# Shaping a minibinder for a YceI-like protein

A phenylalanine juts from a strand of the target, a lipid/polyisoprenoid-binding YceI-like domain-containing protein from Bacteroidota, and a 94-residue minibinder gathers several side chains around its ring. All structures here are generated by a model, and all effects on binding are predicted from them rather than measured.

Target sequence: MKYITGSILFLLLGFYCSAQIYTPVDNASDVSFKIKNLGFNTGGSFSGLAGTITFTPDNPAGCSFDVHIEANTINTGVEMRDNHLRSDDYFDVKNYPQIKFVSEKVTGTKKNGTLFVSGKLTIKGITKDISFPFTAQPISDGYLFNGQFNLNRRDFKVGGGSTVSDHLTVLLKVVARKA

Starting binder: EIDFSNEEKKKLIEIAFDVVTENLKEFGDIKNATDEQLDLFVKLFAKKAKAKGLDEEKAKAQAKIQFDALKKAGLKPGQTKEEIKKKMLLPPDQ

The two are predicted to dock like this:
């Protein structure tokens, strides 16, 4: 009876959470920012959101985000301003076509539905550590991730002295579906 | 931020650009700005704003905020209008 005992044990272990792989849905997602110019609130968005998300809410340590946006999709509502933002003074999109985030650690929090991510953000070829809380809300065949974080554009050499503020808020609304 | 309509905000941004570019002797180097330069900027800014139908006292308050942003931009002597537009994220003429 050598074949029965081993099979039962492996089947029981199969009920523990396994990682599921998701792909961002660009046209259902919103990657935006808010910044001040001459004391007035303004902002913009990026698109071309793509990458790979591994998400297991029962095991945060098994979660990962490897995502990017296309820097040339910068949209502030004024095309000539967007062309200037694509230049080497700002995003330098010819040399650095993607803005990328690669997670290093995902942890749970005491707040239901809220997790914490830390990882590396790369803009204009410059990589910095970031950390922020996010929410994960189930949807029909995936998740809606919401998060925000502040950054200083000067840390990434995105523009020099300017009438726009150095600090800005990034707002993330990411729809992801089963790969 | 001071409560202006979107139309008024566009006018006030244009006014800041016009004050600087029409008075480059006075404002071409404001990184280490003096109180006299601030007072002159506020006066000229408020005068142009009033001429365009904006509230003069709100315009004076906005002028101080915009002058601080212009100092951060680090305007230098000899900059062209187009270089100043780039520092202000304004579209080129055309």
């Amino acid at each position: 009876m050598k074949y029965i005992t081993g099979s039962i044990l492996f089947l029981l272990l199969g009920f523990y959470c396994s990682a599921q792989i998701y792909t961002p849905v660009d046209n259902a997602s919103d990657v935006s920012f808010k910044i001040k110019n001459l004391g007035f609130n303004t902002g913009g968005s990026f698109s071309g959101l793509a990458g790979t998300i591994t998400f297991t809410p029962d095991n945060p340590a098994g979660c990962s985000f490897d995502v990017h946006i296309e820097a040339n999709t910068i949209n502030t509502g004024v095309e000539m301003r967007d062309n200037h933002l694509r230049s080497d003074d700002y995003f330098d999109v010819k040399n650095y076509p993607q803005i990328k985030f690669v997670s290093e650690k995902v942890t749970g929090t005491k707040k239901n539905g809220t997790l914490f991510v830390s990882g590396k953000l790369t803009i204009k070829g410059i990589t910095k550590d970031i950390s922020f809380p996010f929410t994960a809300q189930p949807i029909s065949d995936g998740y809606l991730f919401n998060g925000q974080f502040n950054l200083n554009r000067r840390d990434f050499k995105v523009g020099g002295g300017s009438t726009v503020s150095d600090h800005l808020t990034v707002l993330l609304k990411v729809v992801a579906r089963k790969a | 931020e001071i409560d202006f309509s979107n139309e008024e905000k566009k006018k006030l941004i244009e006014i800041a650009f016009d004050v600087v570019t029409e008075n480059l002797k006075e404002f071409g180097d404001i990184k280490n700005a003096t109180d006299e330069q601030l007072d002159l900027f506020v006066k000229l800014f408020a005068k142009k704003a009033k001429a365009k139908g904006l509230d003069e006292e709100k315009a004076k308050a906005q002028a101080k905020i915009q002058f601080d942003a212009l100092k951060k931009a680090g305007l230098k002597p000899g900059q062209t209008k187009e270089e100043i537009k780039k520092k202000m994220l304004l579209p080129p003429d055309q």

That phenylalanine is the target's F40, surrounded by the binder's E1, F4, K9, L12, I13 and Q62. E1 also hydrogen-bonds to the target's N41. The binder's third helix lies across target residues L38, S162 and T163, while its fourth helix and tail reach the target's G161–V164 loop and the helix bearing M80 and H84. This binder is the initial working design, the one each variant is built on and compared with until another outranks it.

## I30→L

What happens when the binder's loop residue I30 becomes leucine?

The variant ranks higher and becomes the working design. Neither side chain keeps a steady contact with the target. Elsewhere, the binder's K72 gains a hydrogen bond to the backbone of target V164, and the backbone of its L89 gains one to target R81. A subtle shift in the binder may be responsible, but the contacts at position 30 offer no explanation.

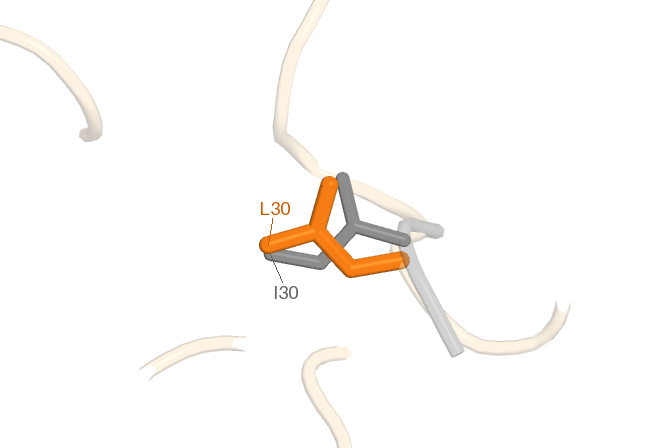
I30→L, with the old side chain gray and the new one orange; target residues, blue in these close-ups, are too distant to appear here. Dashes in these pictures mark polar contacts in a single prediction; some don't hold up in repeat predictions, and the text doesn't count them.

## A69→L + P92→W

How does the binder fare with leucine at 69 and tryptophan at 92?

It ranks far lower. A69, in the third helix, sits against the target's L38 and T163, and P92, in the tail, rests on target M80. With both enlarged, the binder cannot be placed reliably on the target. Crowding is plausible, though this pair cannot show which substitution is responsible.

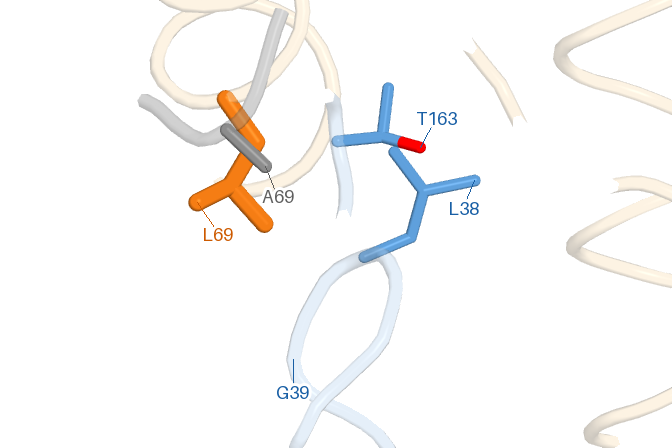
A69→L beside target residues L38, G39 and T163.

## I13→M

Does it matter whether binder position 13 holds isoleucine or methionine?

The ranking is essentially unchanged, and I13 stays. From the first helix, either side chain packs against the target's L38 and F40. This greasy patch appears to accept a flexible hydrophobic chain about as readily as a branched one.

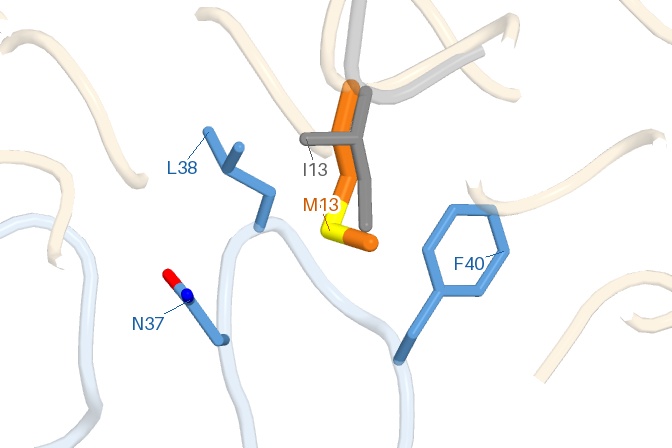
I13→M with target residues N37, L38 and F40.

## K9→N

What follows from replacing K9, in the binder's first helix, with asparagine?

This variant ranks much lower. Asparagine still touches the target's F40, but the binder's F4 leaves that ring and its E1 loses the hydrogen bonds to target N41. Lysine's long side chain may help arrange the binder's N-terminus in a way that the short, polar asparagine cannot.

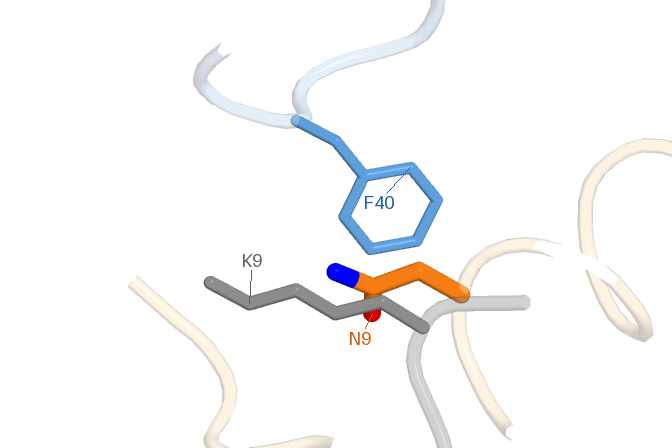
K9→N next to the target's F40.

## E1→N + M88→Y

Where does a binder with asparagine at 1 and tyrosine at 88 rank?

Far lower than the working design. E1 hydrogen-bonds to the target's N41, while M88, in the fourth helix, lies against target L38 and T163 and bonds through its backbone to target N37. The variant yields no trustworthy arrangement on the target, so its contacts are unknown. The shorter reach at 1, the rigid ring at 88, or both could be at fault.

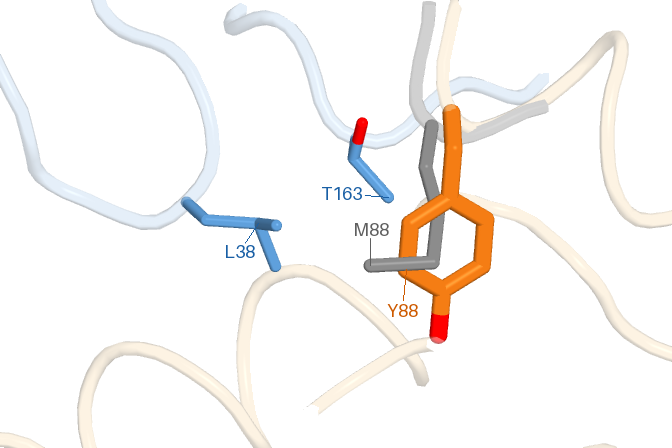
M88→Y near target residues L38 and T163.

## A69→V

What does valine do in place of the binder's A69?

It sends the design far lower in the ranking. Alanine's methyl group fits against the target's L38 and T163, whereas with valine no dependable complex emerges. This position probably has room for only a small side chain, a reading that also fits the earlier variant containing A69→L.

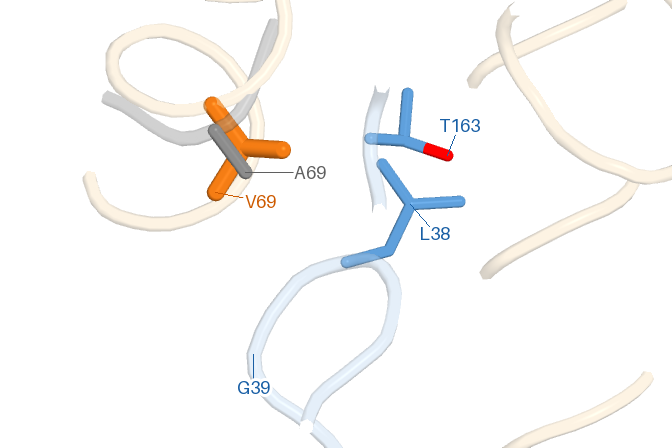
A69→V with the target's L38, G39 and T163.

## I13→E

How does glutamate compare with isoleucine at binder position 13?

Glutamate ranks lower. It still reaches the target's L38 and F40, but brings a charge to a nonpolar surface. Since methionine is tolerated here, the likely cost is stripping water from a carboxylate. At the other end of the binder, L89 also trades its backbone hydrogen bond to target R81 for contact with target L85.

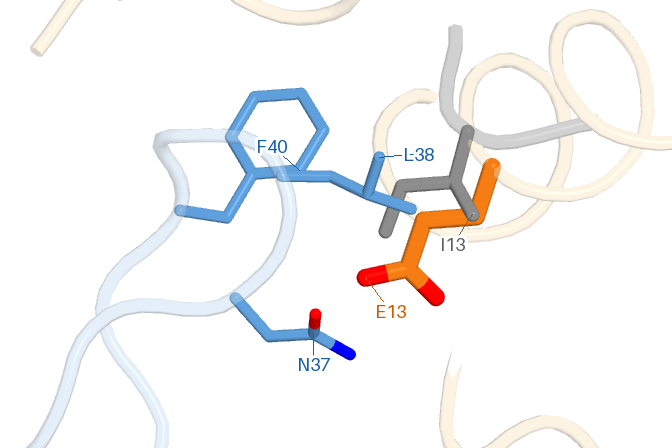
I13→E beside the target's N37, L38 and F40.

## E1→K + K9→E

What if the binder's E1 and K9 swap side chains?

The swap ranks lower. Glutamate at 9 keeps the contact with target F40, but lysine at 1 finds no lasting partner, and the hydrogen bonds to target N41 disappear. Net charge is preserved, which suggests that the placement of each group matters: a lysine side chain cannot accept hydrogen bonds as glutamate does. Each substitution's share remains unknown.

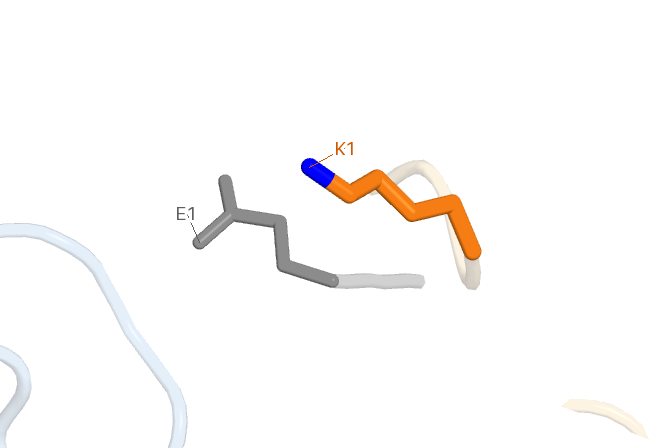
E1→K, with the old binder laid onto the new pose and no target residue near enough to draw.

## E1→D + L89→F

What comes of aspartate at binder position 1 together with phenylalanine at 89?

The result is a lower rank. Aspartate keeps the charge but is a carbon shorter, and it only grazes target K36 instead of bonding to N41. In the tail, F89 retains leucine's contacts with target Y90 and V164 and adds packing on R81 and L85, but lacks the backbone hydrogen bond to R81. The binder's K72 also loses its bond to target V164. The lost hydrogen bonds may outweigh the added packing.

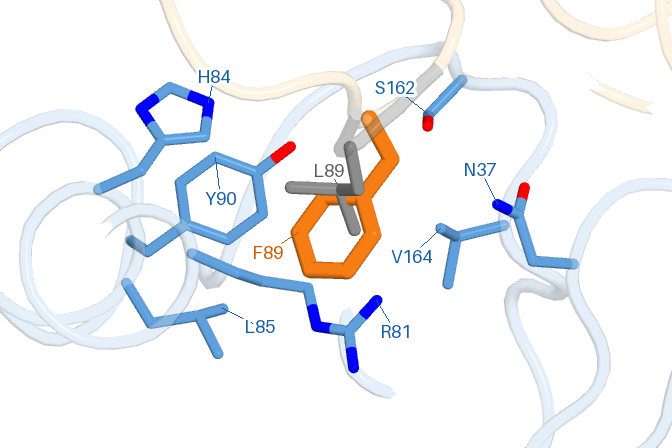
L89→F among target residues including R81, L85, Y90 and V164.

## M88→L + L89→Y

How do leucine at 88 and tyrosine at 89 affect the binder?

The variant ranks about level with the working design and is not carried forward. L88 keeps the backbone bond to target N37 and the contact with T163, but gives up L38. Y89 lies against target N37, R81, L85 and V164, without leucine's contact with target Y90 or its backbone bond to R81. Gains and losses may cancel, or both positions may simply be tolerant.

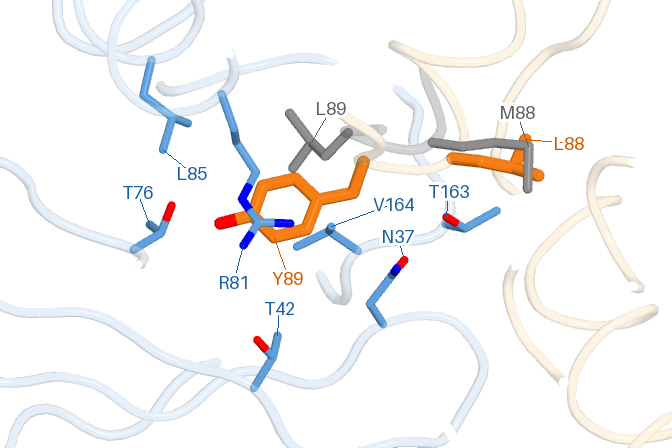
M88→L + L89→Y amid target residues including N37, R81, L85, T163 and V164.

## E1→K + Q62→D

What is the effect of pairing lysine at binder position 1 with aspartate at 62?

Together they rank far lower. Q62, in the third helix, hydrogen-bonds to the backbone of target L38 and leans on F40. The shorter, charged aspartate makes neither contact, and K1 again fails to engage target N41. The binder's Q66 takes over the contacts of Q62, evidently without making up the loss, and its M88 slips off target L38. Neither substitution can be blamed alone.

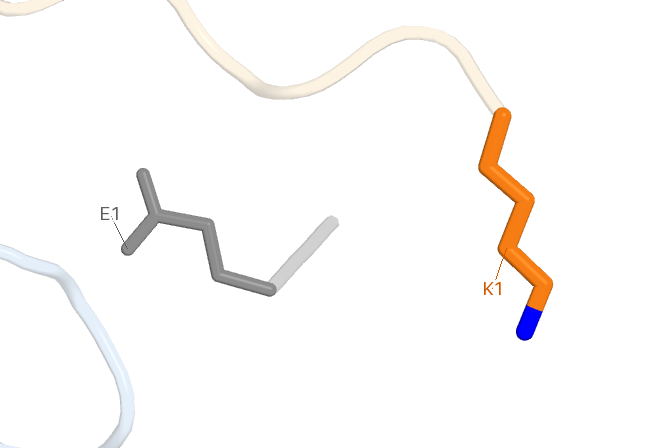
E1→K, shown by overlaying the old binder on the new pose, with no target residue in drawing range.

## A73→G

What happens when the binder's A73 becomes glycine?

The design ranks much lower. Alanine packs against the target's S162, whereas glycine only brushes G161, S162 and T163, although the binder's L70 does settle against target L38. Removing the methyl group probably costs a snug contact, and glycine's flexibility may also loosen the third helix.

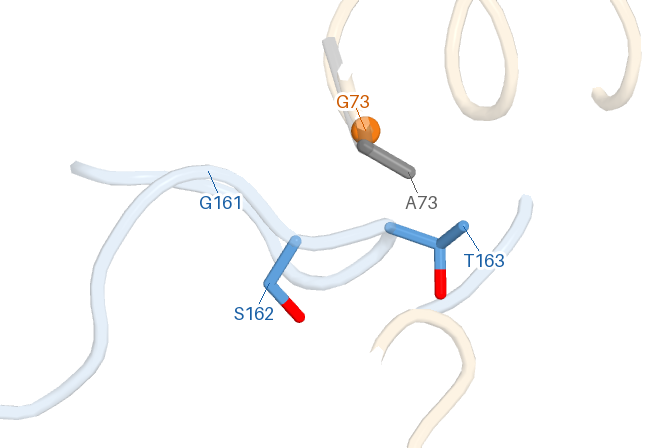
A73→G facing the target's G161, S162 and T163.

## K9→P

How does the binder respond to proline at position 9?

Its rank falls far lower. Proline still contacts the target's F40, but the binder's E1 loses its hydrogen bonds to target N41, and its P91 leaves target V78. Lacking a backbone NH, proline may distort the first helix. As with asparagine, touching F40 is apparently insufficient when the N-terminal contacts are disturbed.

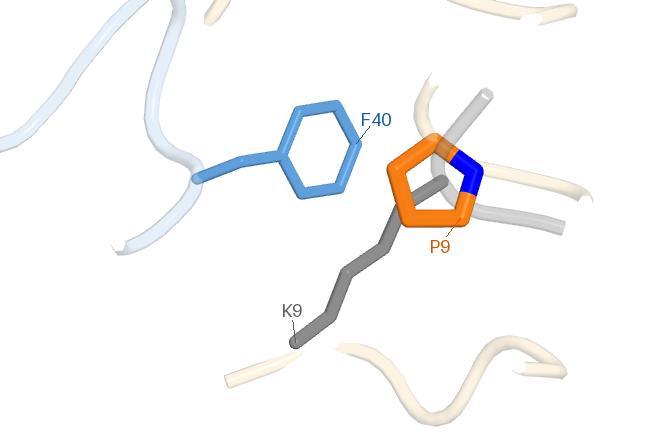
K9→P alongside target residue F40.

## F4→E + P92→A

Where do glutamate at 4 and alanine at 92 leave the binder?

They leave it ranked far lower. Alanine preserves proline's contact with target M80. Glutamate, however, abandons the packing of F4 on target F40, and the bonds between binder E1 and target N41 vanish too. The contacts point toward the lost aromatic pairing, though F4→E is not tested alone.

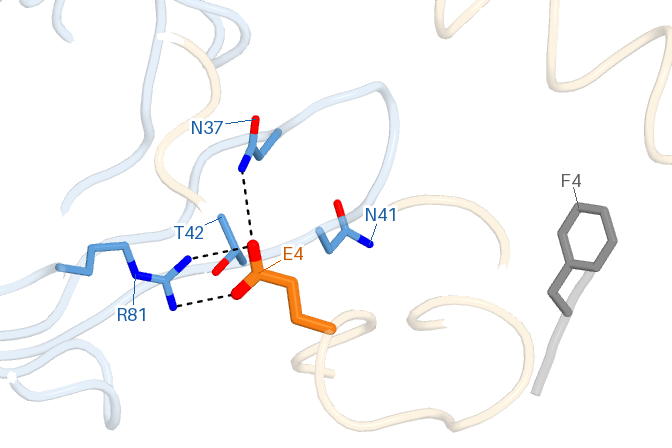
F4→E, with the old binder laid onto the new pose and target residues N37, N41, T42 and R81.

## K9→E + L70→M

What results from glutamate at binder position 9 plus methionine at 70?

This pair ranks lower. Methionine, like leucine, only skims the target's L38 and T163, and E9 stays on target F40. The binder's A73 gains contact with target T163, but its E1 loses the hydrogen bonds to target N41. Those bonds are missing whenever K9 is replaced, suggesting that lysine supports them, although this does not explain why the glutamate variants fall less than those with asparagine or proline.

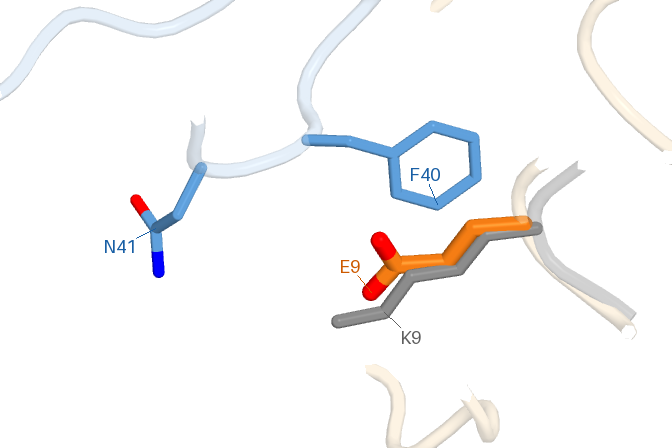
K9→E with the target's F40 and N41.

## K50→I + L90→F

What do isoleucine at 50 and phenylalanine at 90 do to the binder?

The variant ranks higher, and both substitutions enter the working design. Position 50, in the second helix, has no steady contact with the target before or after. The binder's L90 has none either, but F90 lies against the target's M80, R81 and H84, while binder P91 and P92 let go of target V78 and M80. A broad ring suits the methionine, the arginine's long flank and the histidine ring. That packing is the likelier source of the gain, though K50→I may contribute.

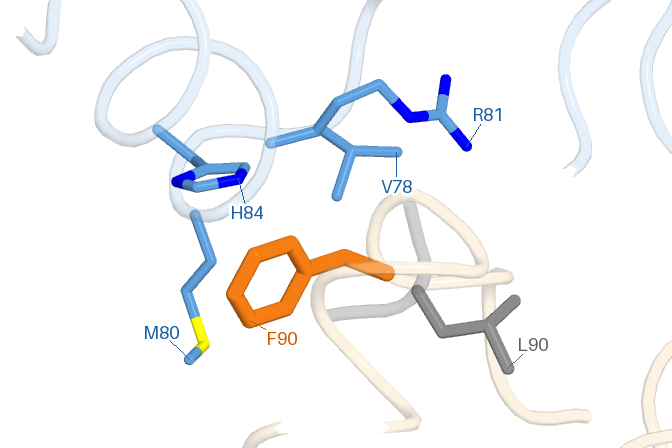
L90→F with target residues V78, M80, R81 and H84.

## What this target wants from a binder

The best design overall carries I30→L + K50→I + L90→F and ranks higher than the start, with a confidently predicted interface.

Final binder: EIDFSNEEKKKLIEIAFDVVTENLKEFGDLKNATDEQLDLFVKLFAKKAIAKGLDEEKAKAQAKIQFDALKKAGLKPGQTKEEIKKKMLFPPDQ

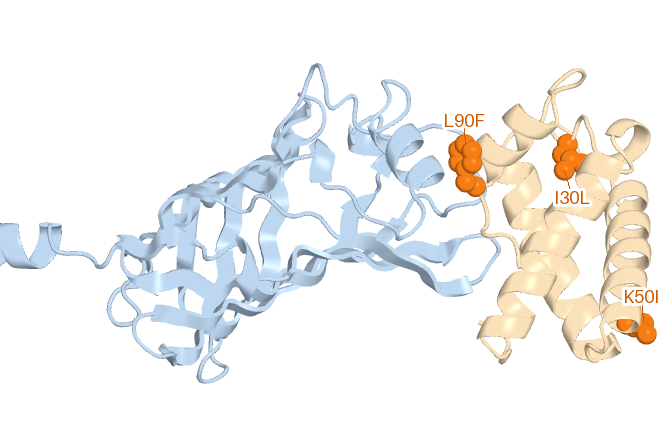
The whole final complex, with the target pale blue, the binder pale orange and the side chains that differ from the start as orange spheres.

Around the target's L38 and F40, the predictions favor nonpolar cover from the binder: an aromatic F4, L12, and isoleucine or methionine at 13. They also favor keeping K9 beside the ring, with E1 and Q62 long enough to hydrogen-bond to target N41 and the L38 backbone, respectively.

Against the target's S162 and T163, they favor alanine at binder positions 69 and 73. Nearby, the binder's K87 supplies backbone hydrogen bonds, and its M88 and L89 supply hydrophobic packing, with leucine and tyrosine tolerated there as a pair. In the final model, binder K72 forms a salt bridge with target D166, though it also lies near the like-charged R153. At the target's M80, R81 and H84, the favored design presents an aromatic ring from position 90.

For predicted binding, the substitutions to avoid in the binder are a negative charge at 13, added bulk at 69, glycine at 73, and replacements at 1, 4 or 9 that release the N-terminus from the target's N41.